# A nanobody against a fungal glutaredoxin domain

A surface where loops run into helices poses a double problem for a binder. Its nonpolar groups can be buried only by a complementary shape, while its polar groups give up water at a cost unless they find new partners. Here that surface belonged to a glutaredoxin domain-containing protein from Sordariomycetes, and the binder was a nanobody.

Target sequence: MAEISQKVQQIIDDNAVVVFSKSYCPYCRQTKKTLDDLNTVYELLELDQIRMFSSSSSEQVLTAAADGSDIQDALEVISGQRTVPNVYIKQKHIGGNSDVQSLKSAGKLQNLLKEAGAVKAAKL

Starting nanobody: QVQLQESGGGLVQAGGSLRLSCVASGRTSSDSAFVWFRQAPGKERKFVAAILLGDTYYAESVKGRFTISRDNAKNTVHLQMNSLKPEDTAVYYCHSEDDGRKAEYWGKGTQVTVSS

Predicted starting complex, target first:
Amino acid sequence: MAEISQKVQQIIDDNAVVVFSKSYCPYCRQTKKTLDDLNTVYELLELDQIRMFSSSSSEQVLTAAADGSDIQDALEVISGQRTVPNVYIKQKHIGGNSDVQSLKSAGKLQNLLKEAGAVKAAKL
Amino acid sequence: QVQLQESGGGLVQAGGSLRLSCVASGRTSSDSAFVWFRQAPGKERKFVAAILLGDTYYAESVKGRFTISRDNAKNTVHLQMNSLKPEDTAVYYCHSEDDGRKAEYWGKGTQVTVSS
Repeated sequence: MAEISQKVQQIIDDNAVVVFSKSYCPYCRQTKKTLDDLNTVYELLELDQIRMFSSSSSEQVLTAAADGSDIQDALEVISGQRTVPNVYIKQKHIGGNSDVQSLKSAGKLQNLLKEAGAVKAAKL
Repeated sequence: QVQLQESGGGLVQAGGSLRLSCVASGRTSSDSAFVWFRQAPGKERKFVAAILLGDTYYAESVKGRFTISRDNAKNTVHLQMNSLKPEDTAVYYCHSEDDGRKAEYWGKGTQVTVSS
């Protein structure tokens, strides 16, 4: 538990935006679509696939030590939230899909992502 | 609480069509997500399709052949399955989610068998 929590915290610390996700979850898909539409660079961990398929270096760091449920337990300790999507921007816990959509609706999401340095530059 | 009941499965020849239904009893809302999964014998349960607030999502293996839809008046979700292949043979499960929380509601499944 402490080792897993340290690895999860390191992933949060090393990335401007982190999305803890499950590949089949429609709320996770909505969050990813929202970030993709805003040209966001984010670290993605698909917790339902972490032991079978690692699509990022962060997932690879976790595969030897944890499964998705262990990571969700660590996230609950770190953030107070066990559910996915679980979103961090610039090391701050944003929350789930409803929190991301609320920031978008309030007109605050894009600026928060830009301040985190997570928005891809337009071609030029 | 939500209870889910699937129907519409059966035996069909390759190239044929089936329409699965999932009737939700109990309280649901328009922002509840519905997901179809399938499980072939000896295999893991796999995502097929989902619908949330009118947005639809599909596994690549079924994209263009399957269509998910929701009838809020009848509290029913459908999976229209066209151009069926033997590899679509599985038990199909209806699943309901609320607001990114852990999946709490599953149907008992309906068998789809596609013969060559």

All structures were computed, and every change in binding reflects a prediction about the modelled interface rather than a measurement. Residues are numbered sequentially along each chain, not by an antibody convention, and all mutations were in the binder.

## S32->L, D98->G and G100->L

This mutant showed reduced predicted binding relative to the starting nanobody. The mutations put leucines into CDR1 and CDR3 and removed a CDR3 carboxylate. Neither molecule could be placed reliably on the target, so contacts offered no explanation. The starting design remained the current lead.

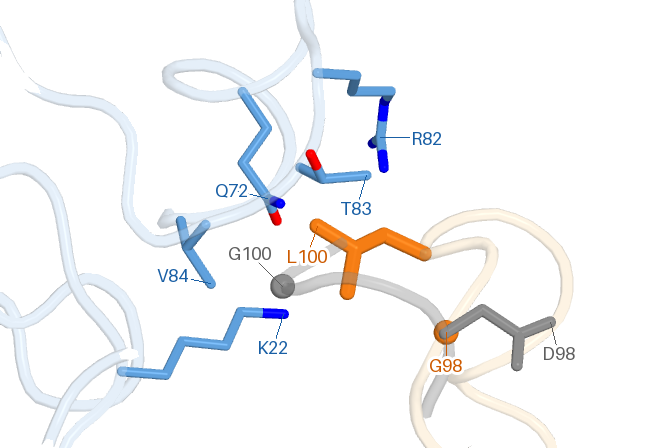
G100->L and D98->G near target R82, T83 and V84, with the old binder laid onto the new pose, old side chains in gray, new ones in orange and target residues in blue. Throughout, dashed lines are the polar contacts of just the one model drawn; the description keeps to bonds found in a majority of the models.

## A50->I

Predicted binding by the A50->I mutant far surpassed that of the current lead. A defined complex emerged, with the new CDR2 isoleucine resting against target Y24 and P26. The larger aliphatic group probably helped settle this version of the binder against the two rings. The mutation was kept.

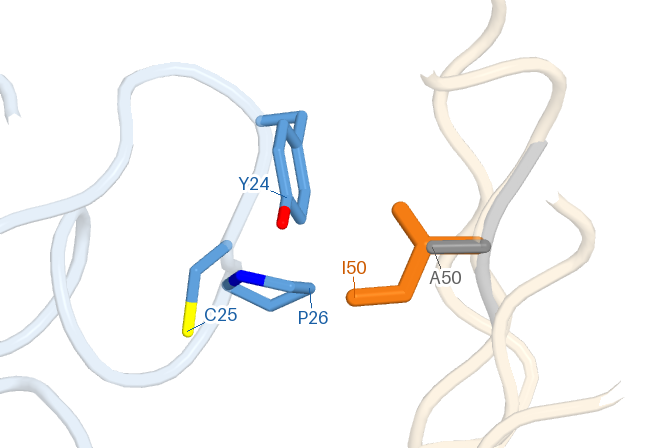
A50->I beside target Y24, C25 and P26, with the old binder laid onto the new pose.

## A33->L, Y57->F and D99->Y

Against this mutant, the current lead was predicted to be much the better binder. In the lead, A33 of CDR1 grazed target Y27, and Y57 of CDR2 lay against target Y24. Binder D99, in CDR3, contacted target Y27, G96 and N97 and formed hydrogen bonds to the backbone of N97 and S98 and the S98 side chain.

Target N97 and S98 begin a helix, where exposed amides generally suit a carboxylate. Losing that match could explain why the mutant had no dependable placement, although the other mutations may have contributed.

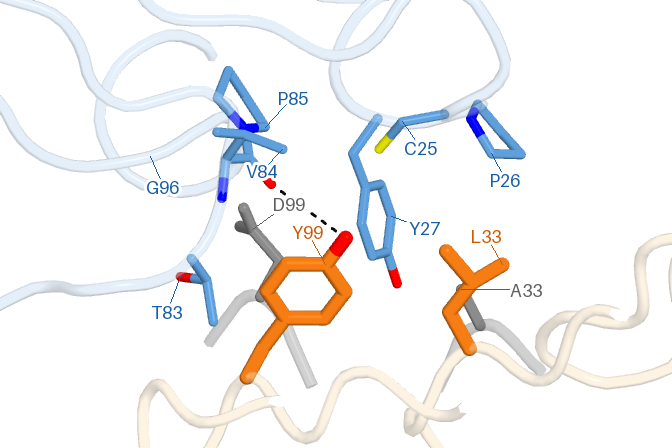
D99->Y and A33->L near target P26, Y27, V84 and G96.

## I50->V, L52->I and D99->G

With these mutations in place, the nanobody was expected to bind far worse, and its position became uncertain. Binder I50 and L52 had formed a nonpolar CDR2 patch over target Y24, P26 and Y27. That patch was reshaped just as glycine removed the carboxylate of binder D99, so the effects could not be separated.

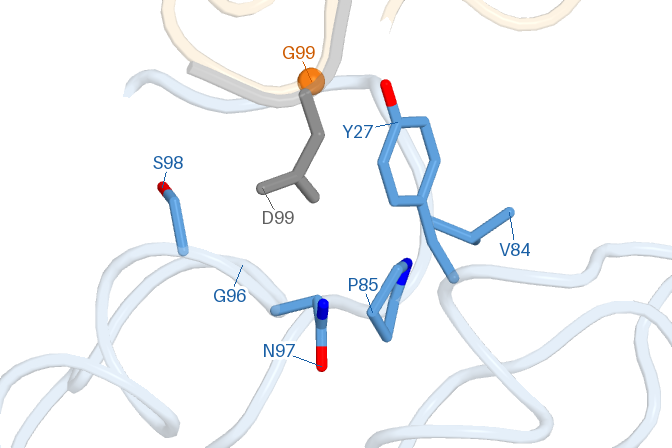
D99->G near target Y27, G96, N97 and S98, with the mutant laid onto the earlier pose.

## G54->E, E97->M and K102->G

Predicted affinity fell steeply for this mutant. In the current lead, G54 of CDR2 had no persistent partner, and E97 of CDR3 only brushed target C25, Y27 and V84. K102, also in CDR3, lay against target Q81 and G95 and formed a salt bridge with the target's own D99. Its removal was a plausible, though unisolated, reason that no reliable complex emerged.

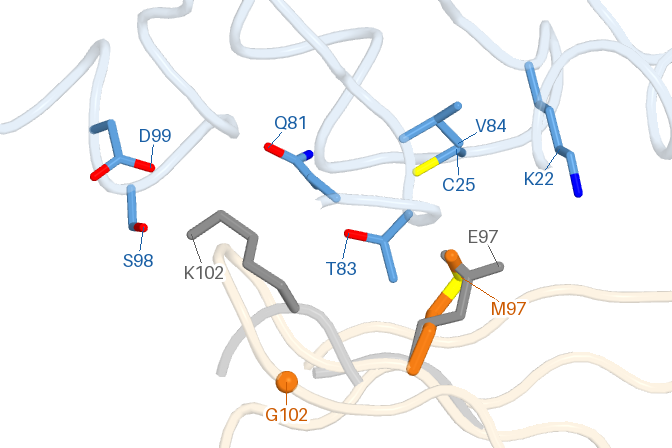
K102->G and E97->M near target C25, Q81, V84 and D99, with the mutant laid onto the earlier pose.

## I50->V, Y57->W and K102->F

This mutant showed greatly reduced predicted binding and no settled orientation. Binder I50 and Y57 had both met target Y24, and now one shrank while the other grew. Phenylalanine at 102 also could not preserve the salt bridge to target D99. Any of these changes might have been responsible.

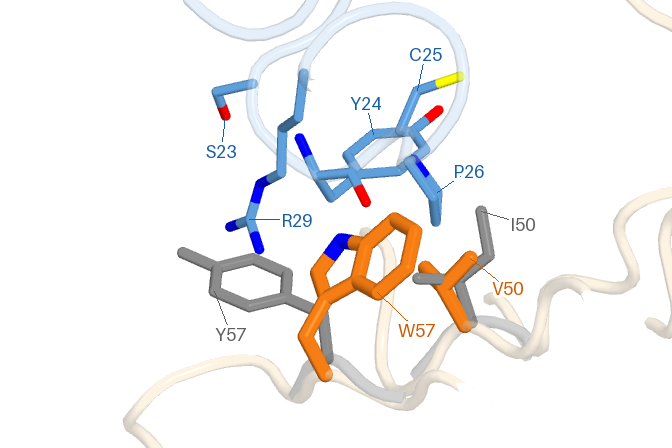
Y57->W and I50->V near target Y24, P26 and R29, with the mutant laid onto the earlier pose.

## E97->M

Modelled binding by the E97->M mutant trailed that of the current lead by a wide margin. Exchanging a carboxylate for a nonpolar thioether was enough to leave the complex undefined. The glutamate's glancing contacts with target C25, Y27 and V84 did not explain so large an effect. The lead still carried only A50->I.

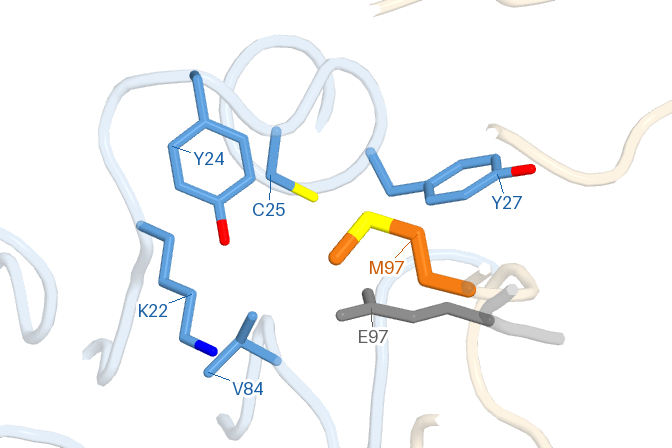
E97->M near target Y24, C25, Y27 and V84.

## S32->D, T56->I and G100->A

This mutant was predicted to outperform the current lead by far. Before and after, binder position 32 only skimmed target Y27, position 100 only skimmed target S98, and position 56 in CDR2 had no lasting contact.

The gains appeared nearby. Binder A33 now pressed against target Y27 and hydrogen-bonded to it through its own backbone, while binder D55 met target P26. The mutations may therefore have acted on loop conformation, though none could be credited alone. All three were carried forward.

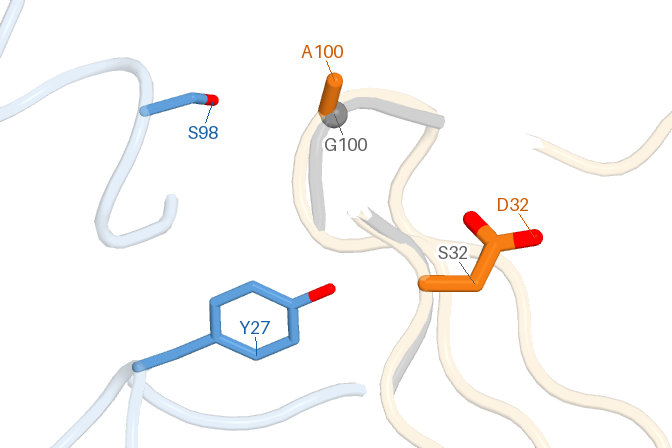
S32->D and G100->A beside target Y27 and S98.

## E97->M alongside D32, I56 and A100

With E97->M placed in the new lead, expected binding was about the same. Either residue hydrogen-bonded to target Y27 through its main chain, an interaction needing no particular side chain. The mutation was not adopted, but its earlier penalty had evidently depended on the surrounding sequence.

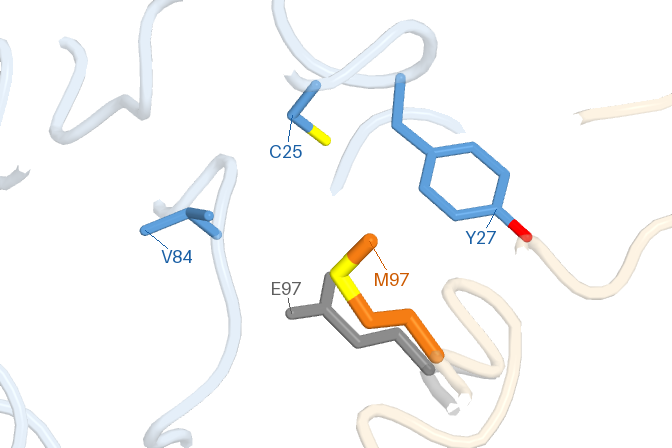
E97->M beside target C25, Y27 and V84.

## D99->P

Predicted affinity dropped sharply with D99->P, and the binder lost its defined placement. This mutation isolated the aspartate that had contacted target Y27 and G96 and hydrogen-bonded to target N97 and S98. Proline's side chain cannot accept those bonds, which supported a central role for the carboxylate, although its ring might also have distorted CDR3.

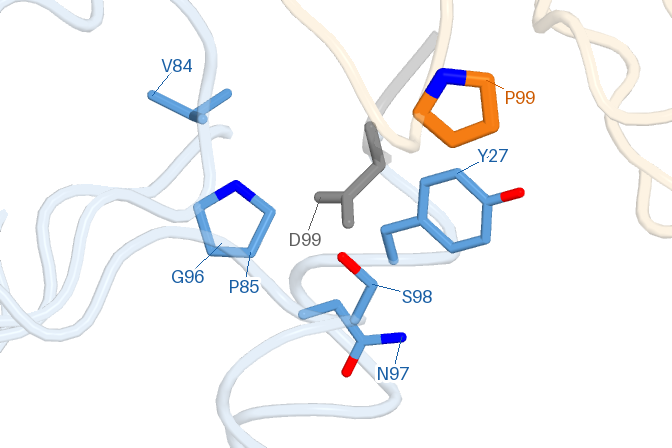
D99->P near target Y27, G96, N97 and S98.

## S30->K

The S30->K mutant showed improved predicted binding and became the current lead. Neither serine nor lysine at this CDR1 position touched the target consistently, so contacts did not account for the gain. An effect on charge balance or loop shape was possible.

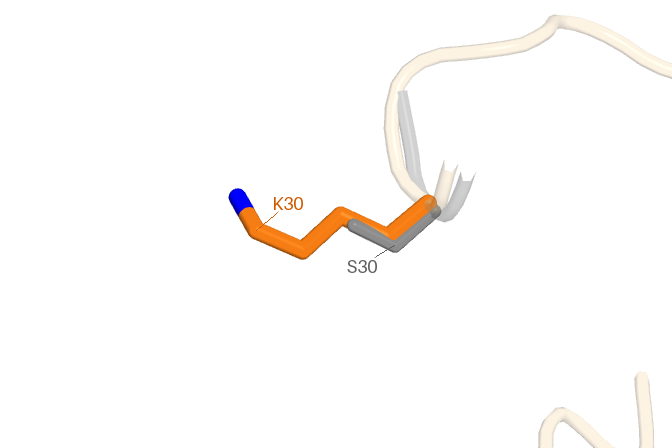
S30->K, with no target residue close enough to be drawn.

## Y57->L, D99->G and A100->M

Computed binding by this mutant fell far short of the current lead's, with no trustworthy arrangement of the partners. Leucine replaced a ring that had rested on target Y24 and R29, and methionine added bulk where alanine had grazed target S98. Glycine again removed the binder's carboxylate from the start of the target helix, a likely contributor given the proline result.

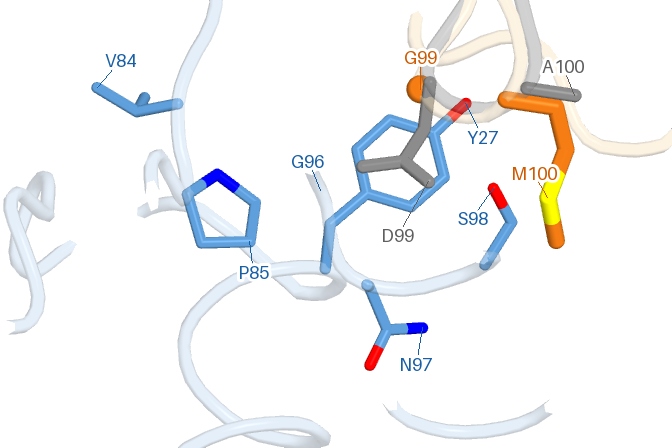
D99->G and A100->M near target Y27, N97 and S98, with the mutant laid onto the earlier pose.

## K102->S

Adopting K102->S would have given a much weaker predicted binder than the current lead. The lysine had lain along target Q81 and paired with target D99, whereas the serine mutant could not be positioned with confidence. Serine is polar but was probably too short to reach those partners.

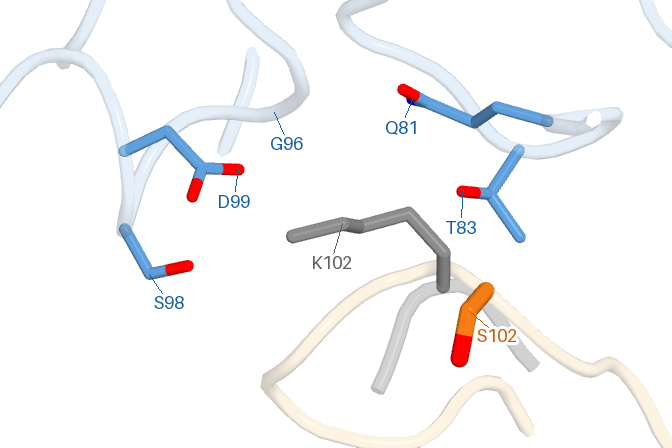
K102->S near target Q81 and D99, with the mutant laid onto the earlier pose.

## D32->W

With D32->W in place, the nanobody was expected to bind less well. The indole, like the aspartate, made only marginal contact with target Y27, so its bulk apparently bought little packing. Elsewhere, binder Y57 gained a hydrogen bond to target R29 while binder E104 lost its packing against target T83. This exchange did not clearly explain the decline, and D32 stayed.

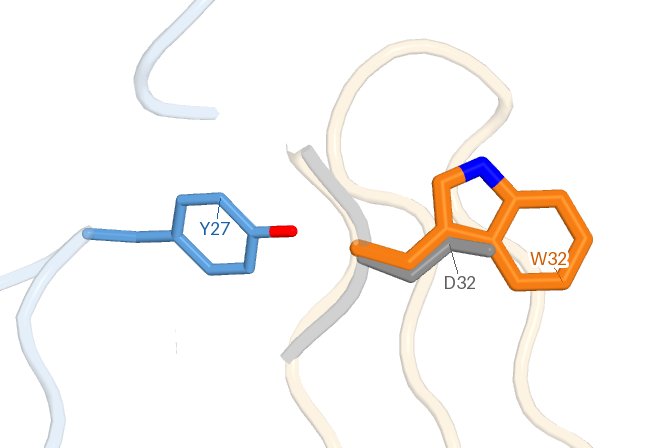
D32->W beside target Y27.

## I50->A, E97->M and K102->Y

Predicted affinity rose for this mutant, and all three mutations were kept. Binder M97 retained the main-chain hydrogen bond to target Y27 and added packing against that residue. Binder Y102 stayed against target Q81 and replaced the salt bridge to target D99 with a hydrogen bond, suggesting that reach and a donor group could substitute for charge.

Restoring alanine at 50 left only light contact there with target Y24 and P26, and binder D55 lost its packing on P26. However, binder V35 and F37 now met target Y24, and binder A33 met target P26. Isoleucine had thus become dispensable in this combination, perhaps because its neighbors took over its role. No single mutation could be assigned the gain.

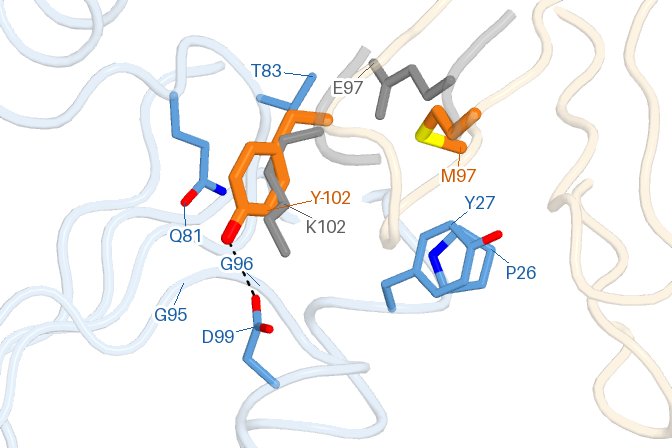
K102->Y and E97->M near target Y27, Q81 and D99.

## L52->F, D99->G and A103->L

This mutant showed much poorer predicted binding, lacked a reliable placement and was set aside. Larger side chains replaced binder L52, which had fitted against target P26 and Y27, and A103 of CDR3, which had brushed target T83. Crowding was possible, but the loss of binder D99's hydrogen bonds was again a likely cause.

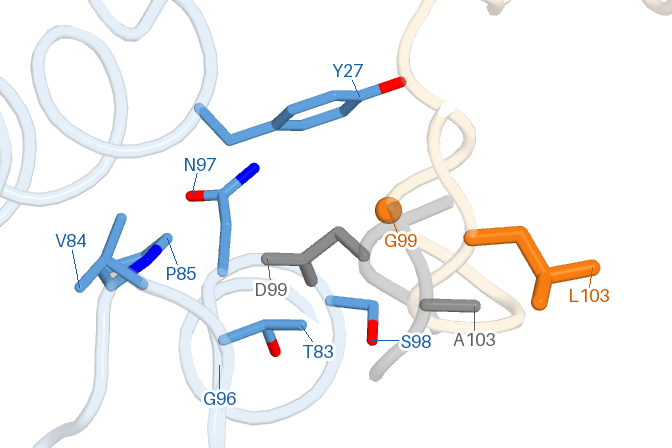
D99->G and A103->L near target Y27, T83, N97 and S98.

## The resulting interface

The best design overall carried S30->K, S32->D, T56->I, E97->M, G100->A and K102->Y. It formed a confidently modelled complex and was predicted to bind far better than the starting nanobody.

Final sequence: QVQLQESGGGLVQAGGSLRLSCVASGRTSKDDAFVWFRQAPGKERKFVAAILLGDIYYAESVKGRFTISRDNAKNTVHLQMNSLKPEDTAVYYCHSMDDARYAEYWGKGTQVTVSS

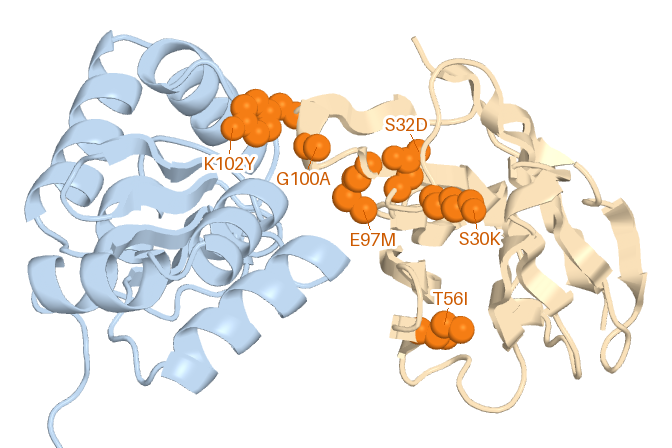
The whole final complex, with the target in pale blue, the binder in pale orange and side chains that differ from the start as orange spheres.

The predictions favored a nonpolar cover over the rings of target Y24, P26 and Y27. Binder V35, Y57 and the framework residues F37 and F47 gathered around target Y24, while A33 and L52 covered target P26 and Y27, with M97 also against Y27. Hydrogen bonds accompanied this packing, from the binder backbone at D31, A33 and M97 to target Y27, from binder Y57 to the backbone of target Y24, and from binder D55 to target Q30.

On the polar side, they favored aspartate at binder position 99, facing the helix start at target N97 and S98. At position 102 they favored a long hydrogen-bond donor, lysine or tyrosine, able to reach target Q81 and D99. Binder E104 added a salt bridge to target R82, although that position was never varied.

The predictions argued most consistently against replacing binder D99, since every mutant lacking it fared far worse. They also disfavored a short side chain at 102 and tryptophan at 32. Replacements of L52 and Y57 fared badly too, but only ever came with other mutations. At positions 50 and 97, the favored side chain appeared to depend on the rest of the binder, so such choices merit retesting whenever the lead changes.